# Antibody mutations at the PAP11 interface

The target is probable plastid-lipid-associated protein 11, chloroplastic (PAP11), from Arabidopsis thaliana.

Target sequence: CSIFANPAQRAKRKLLELISEEDRGLRTQKDPKKRDEIVNAIESMTVIGRSSITTDDSLSATWRLLWTTEKEQLFIIEKAGLFGTTAGDVLQVIDVNKRILNNVITFPPDGVFFVRSDIDIASPQRVNFRFNSAVLRGKNWELPLPPFGKGWFENVYMDGEIRVAKDIRGDYLIVDRAPYNWTESFV

Starting antibody Fv, with the heavy chain (HC) and light chain (LC) each numbered sequentially: VH: QVQLQESGPGLVKPSQTLSLTCTVSGYTFDMHYIHWVRQAPGQGLEWMGIINPSFGFTNYNQKFKDRLTISKDTSKNQVVLTMTNMDPVDTATYYCARDSSDYFFYYGMDVWGHGTLVTVSS VL: DIVMTQTPLSLPVTPGEPASISCRASQSVDDWLAWYQQKPGQAPRLLIYDASNRATGIPPRFSGSGYGTDFTLTINNIESEDAAYYFCQQYNNWPYTFGEGTKVEIK

Every structure and every verdict on binding here comes from computation, with no laboratory measurement behind it.

## The CDR1 loops and their CDR3 neighbours

What happens when HC M31D is paired with LC D31E? The design is inferior by the score, so the start remains the running best. In the start, HC M31 makes a backbone hydrogen bond to target K71, and LC D31 forms salt bridges with target R130 and K150. The mutant cannot be placed reliably on the target, so its contacts are unknown. Glutamate keeps the charge of aspartate but holds it farther out, which might disturb those bridges, though neither mutation can be blamed alone.

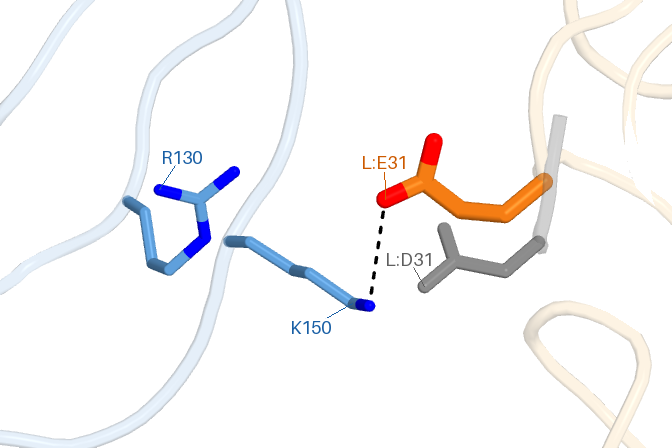
LC D31E is shown with the old side chain in gray, the new one in orange, and target R130 and K150 in blue. Dashes in these pictures mark polar contacts in a single prediction; a bond that most other predictions lack is treated as absent in the text.

How does HC M31E fare alongside HC F104N? It comes out about level in the prediction, and neither mutation is kept. HC E31 only grazes target K71, without the former hydrogen bond, while HC N104 rests against target F131 as the phenylalanine did. Elsewhere, HC Y103 gains contact with target E72 and HC F105 loses target F131, among other shifts that may offset one another.

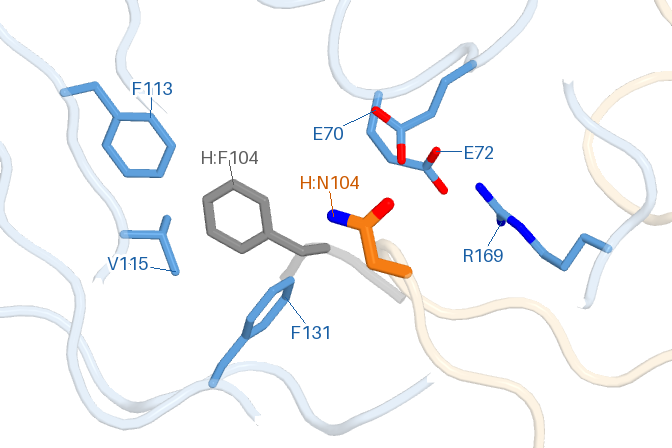
HC F104N is shown with target E70, E72, F113, V115, F131 and R169.

What about HC M31W with LC Y91I? This design comes out behind the start in the prediction and is set aside. Beforehand, HC M31 hydrogen-bonds to target K71 through the backbone, and LC Y91 lightly brushes target W152 and I168. Afterwards there is no dependable model of the complex. Added bulk on the HC or the missing ring on the LC could be responsible.

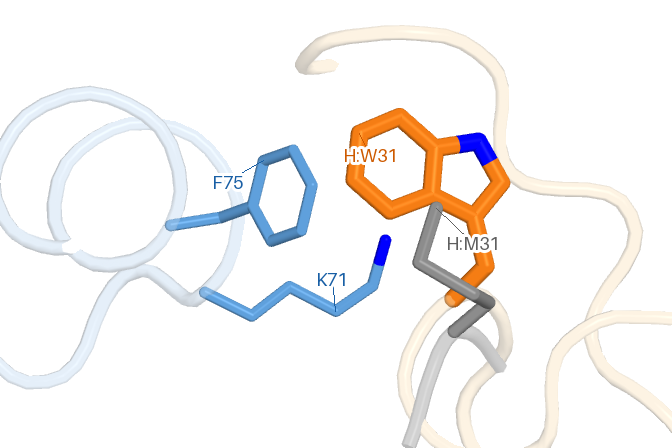
HC M31W is shown beside target K71 and F75.

Where does HC M31D with HC F104L land? It is superior by the score and becomes the running best, carrying both mutations forward. HC D31 retains the backbone hydrogen bond to target K71, and HC L104 still lies against target F131. HC Y106 gains contact with target I168, although two salt bridges disappear: LC D31 to target R130, and LC D50 to target K150. An acid near a lysine and a compact hydrophobic group beside a phenylalanine both make chemical sense, but the credit belongs to the pair.

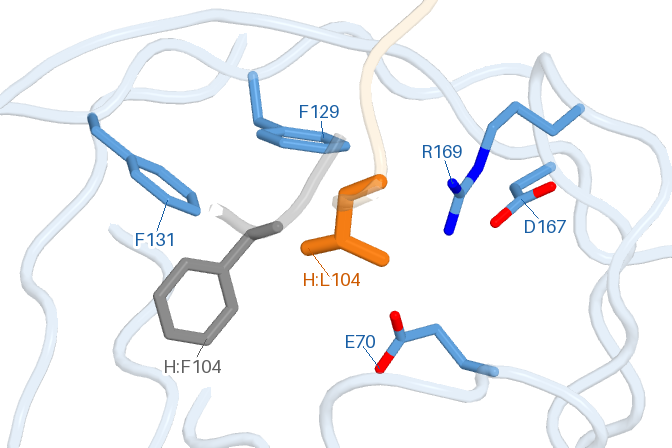
HC F104L is shown with target E70, F129, F131, D167 and R169, the old binder overlaid on the new pose.

Does HC D30Q change the picture? By the score it is roughly tied with the running best, and it is not kept. Aspartate and glutamine alike barely reach target K71, which suggests that charge matters little at this peripheral position. Nearby, HC F57 trades target Y172 for W67 and T69, while HC F55 loses target G25 and T28.

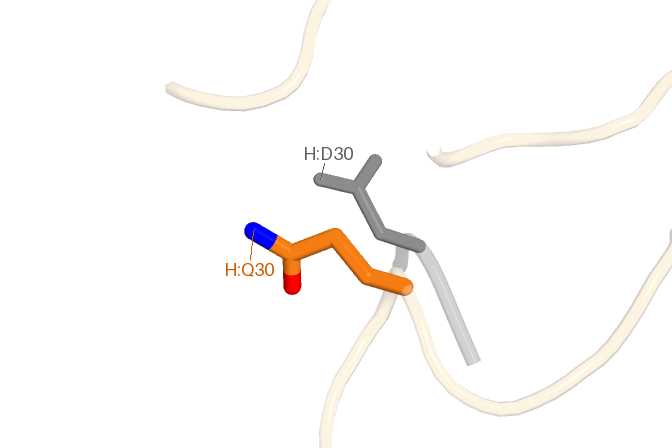
HC D30Q is shown with no target residue close enough to draw.

## The CDR-H2 turn

What does HC F55A do? The design is inferior by the score and is dropped. In the running best, HC F55 lies across target G25, T28, Q29, T69 and L74 and makes a backbone hydrogen bond to target R35. A methyl group could replace little of that packing. This is a plausible cost, though the alanine design gives no trustworthy pose in which to check it.

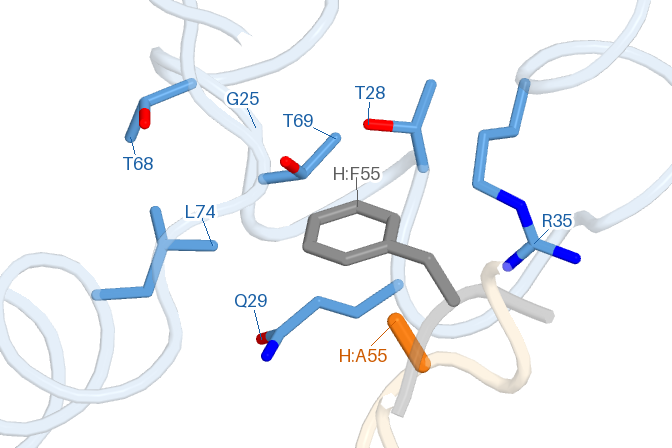
HC F55A is shown with target G25, T28, Q29, R35, T68, T69 and L74.

And HC F55G, at the same position? It comes out far ahead in the prediction and becomes the running best. HC G55 gives up the ring's packing but keeps the backbone hydrogen bond to target R35. Its neighbours gain contacts: HC P53 with target K71, HC F57 with target T69, and HC N59 with target G170.

Glycine can adopt backbone angles that strain other residues, so it may let this turn settle against the target. On that reading, phenylalanine partly repays the strain through packing, whereas alanine bears it with little in return.

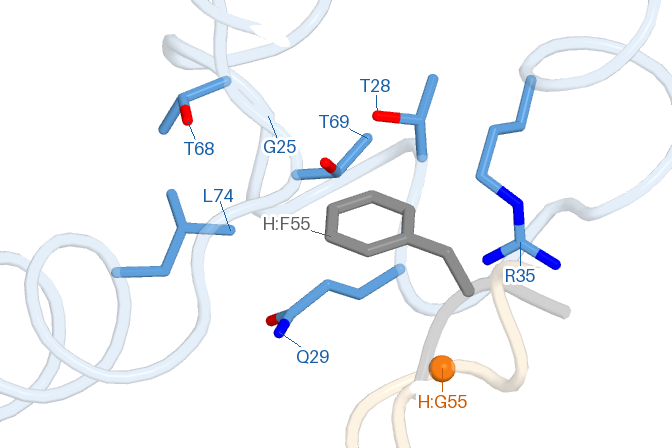
HC F55G is shown among target G25, T28, Q29, R35, T68, T69 and L74.

## The CDR-H3 loop

How does the design respond to HC F105Y? The prediction is essentially unchanged, and phenylalanine stays. HC F105 touches target F131, F148, G149 and K150. Tyrosine keeps the last two, loses both aromatic partners and adds a backbone hydrogen bond to target R169. The salt bridge from LC D50 to target K150 returns, but HC D31 and D102 lose their backbone bonds to target K71. Gains and losses appear to cancel.

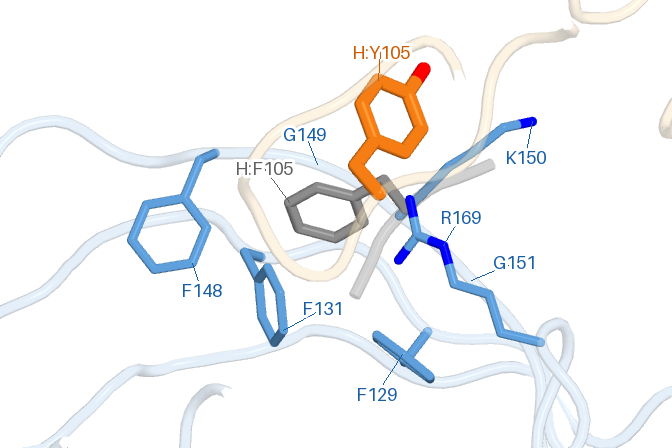
HC F105Y is shown with target F129, F131, F148, G149, K150, G151 and R169.

What follows from HC Y103N? It is on a par with the running best by the score and is not carried forward. Tyrosine contacts target E72 and F131, while asparagine keeps E72 and makes a backbone hydrogen bond to target R169. HC L104 also gains a backbone bond to that arginine. The ring at HC 103 seems dispensable, perhaps because these polar contacts compensate.

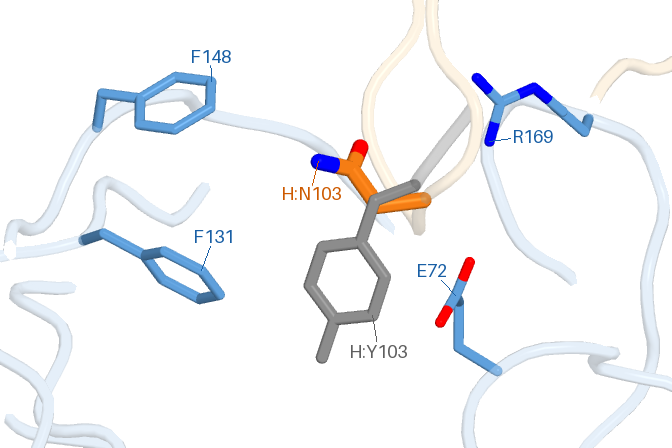
HC Y103N is shown near target E72, F131, F148 and R169.

## The face formed by CDR-H2 and CDR-H1

How does HC F57W compare? It finishes about even in the prediction, leaving the running best in place. HC F57 sits against target R35, V39, T69 and Y172. Tryptophan loses Y172, reaches target T28 and W67, and hydrogen-bonds to target Q29. However, HC P53 parts from target K71 and HC N59 from target G170, so fitting the larger ring may cost as much as it brings.

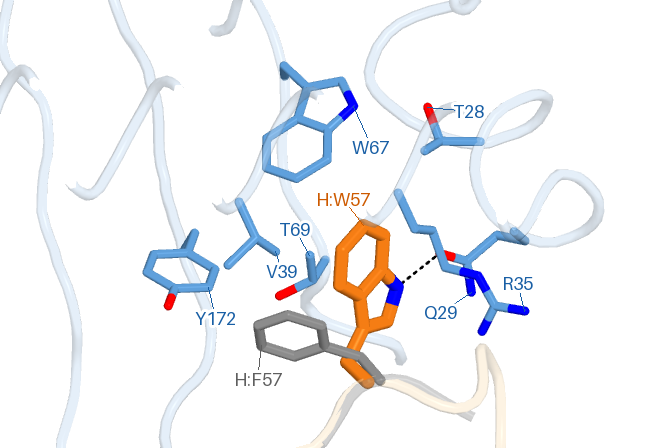
HC F57W is shown with target T28, Q29, R35, V39, W67, T69 and Y172.

How does HC F57Y compare? This design is superior by the score and becomes the running best. Tyrosine holds on to target R35, V39 and T69 and exchanges target Y172 for W67. HC G56 gains a backbone hydrogen bond to target R35, and HC L104 reaches target F129, although HC N59 loses target G170 and HC D102 its bond to target K71. No hydrogen bond is modelled for the new hydroxyl, so the benefit may lie in how the ring seats the loop.

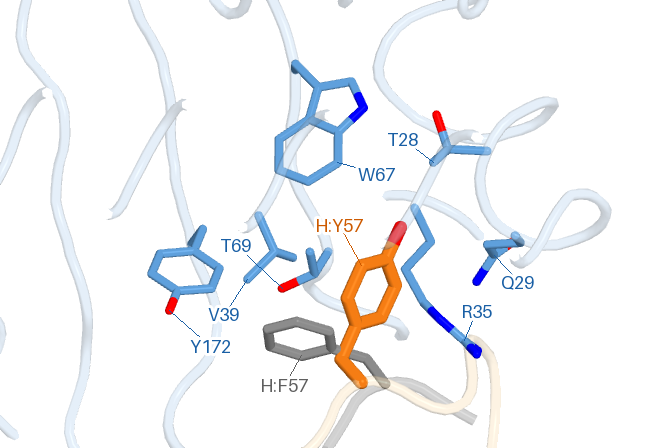
HC F57Y is shown among target T28, Q29, R35, V39, W67, T69 and Y172.

What is the effect of HC Y33D? The design falls far behind in the prediction and is discarded. HC Y33 presses against target K71, R169 and D171 and hydrogen-bonds to D171. With aspartate, the antibody adopts a different pose, in which this residue merely skims target I168. Removing the ring and bringing a negative charge near target D171 probably both undermine the original arrangement.

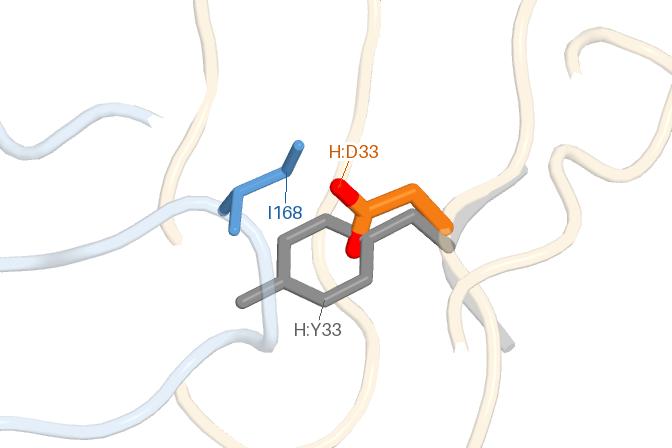
HC Y33D is shown with target I168, the old binder overlaid on the new pose.

Where does HC G55E leave the design? It is far inferior by the score, so glycine stays. HC G55 makes a backbone hydrogen bond to target R35, whereas the glutamate design has no reliable placement to inspect. The result fits the idea that this turn prefers glycine's flexibility, since glutamate would restrict the backbone and add a charge without offering phenylalanine's flat packing surface.

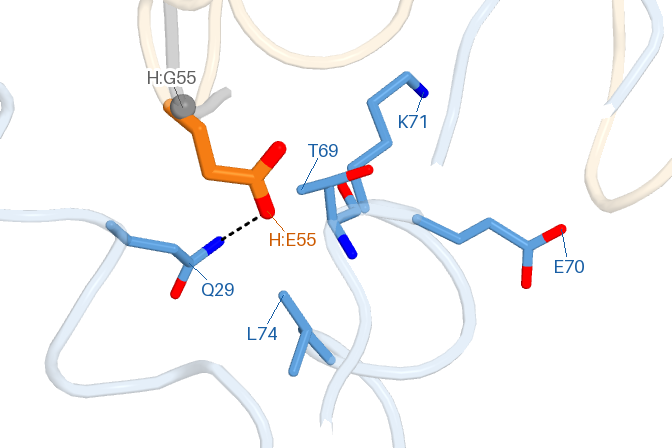
HC G55E is shown with target Q29, T69, E70, K71 and L74.

What comes of HC S54N? It comes out behind in the prediction and is not kept. Like serine, asparagine touches target K71, and it adds a backbone hydrogen bond to target Q29. HC Y103 gains target F148 but loses its backbone bond to target E72. HC N59 also loses its hydrogen bond to target K166, and LC Y91 its packing against target I168. These more distant losses may outweigh the local gain.

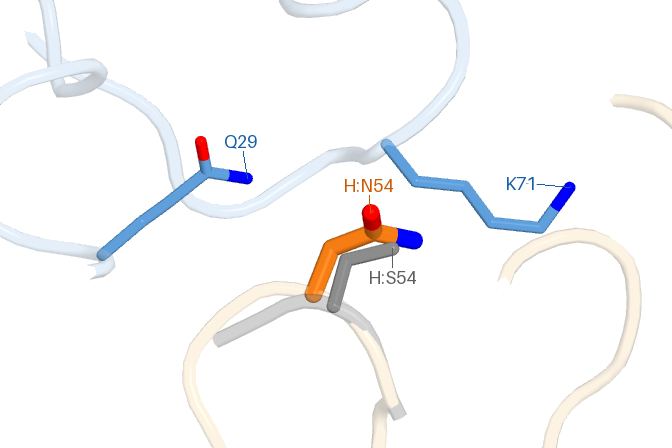
HC S54N is shown beside target Q29 and K71.

## The whole interface

The best design overall carries HC M31D, F55G, F57Y and F104L with an unchanged LC. It comes out far ahead of the start in the prediction, and its interface is modelled with confidence.

Final sequence: VH: QVQLQESGPGLVKPSQTLSLTCTVSGYTFDDHYIHWVRQAPGQGLEWMGIINPSGGYTNYNQKFKDRLTISKDTSKNQVVLTMTNMDPVDTATYYCARDSSDYLFYYGMDVWGHGTLVTVSS VL: DIVMTQTPLSLPVTPGEPASISCRASQSVDDWLAWYQQKPGQAPRLLIYDASNRATGIPPRFSGSGYGTDFTLTINNIESEDAAYYFCQQYNNWPYTFGEGTKVEIK

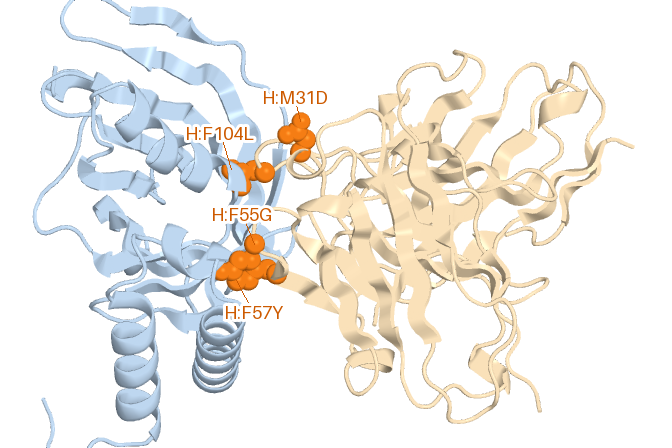
The final complex is shown with the target in pale blue, the binder in pale orange, and the side chains that differ from the start as orange spheres.

Against PAP11, the predictions most clearly favor glycine at HC 55, with backbone hydrogen bonds from HC G55 and G56 to target R35. They favor tyrosine at HC 57, against target R35, V39, W67 and T69, over phenylalanine or tryptophan. They also favor keeping HC Y33, which supplies both a ring and a hydrogen bond beside target K71, R169 and D171. Aspartate at HC 31 and leucine at HC 104 are supported only as a pair.

Elsewhere in the model, aromatic side chains do much of the packing: HC F105 meets target F131 and F148, and LC W32 and W94 meet target W152 and I168. The acidic LC D31 pairs with target K150. These LC roles rest on modelled contacts, since none is tested alone.

The predictions tolerate HC D30Q, Y103N and F105Y without rewarding them. They argue against alanine or glutamate at HC 55, aspartate at HC 33, and asparagine in place of the small serine at HC 54.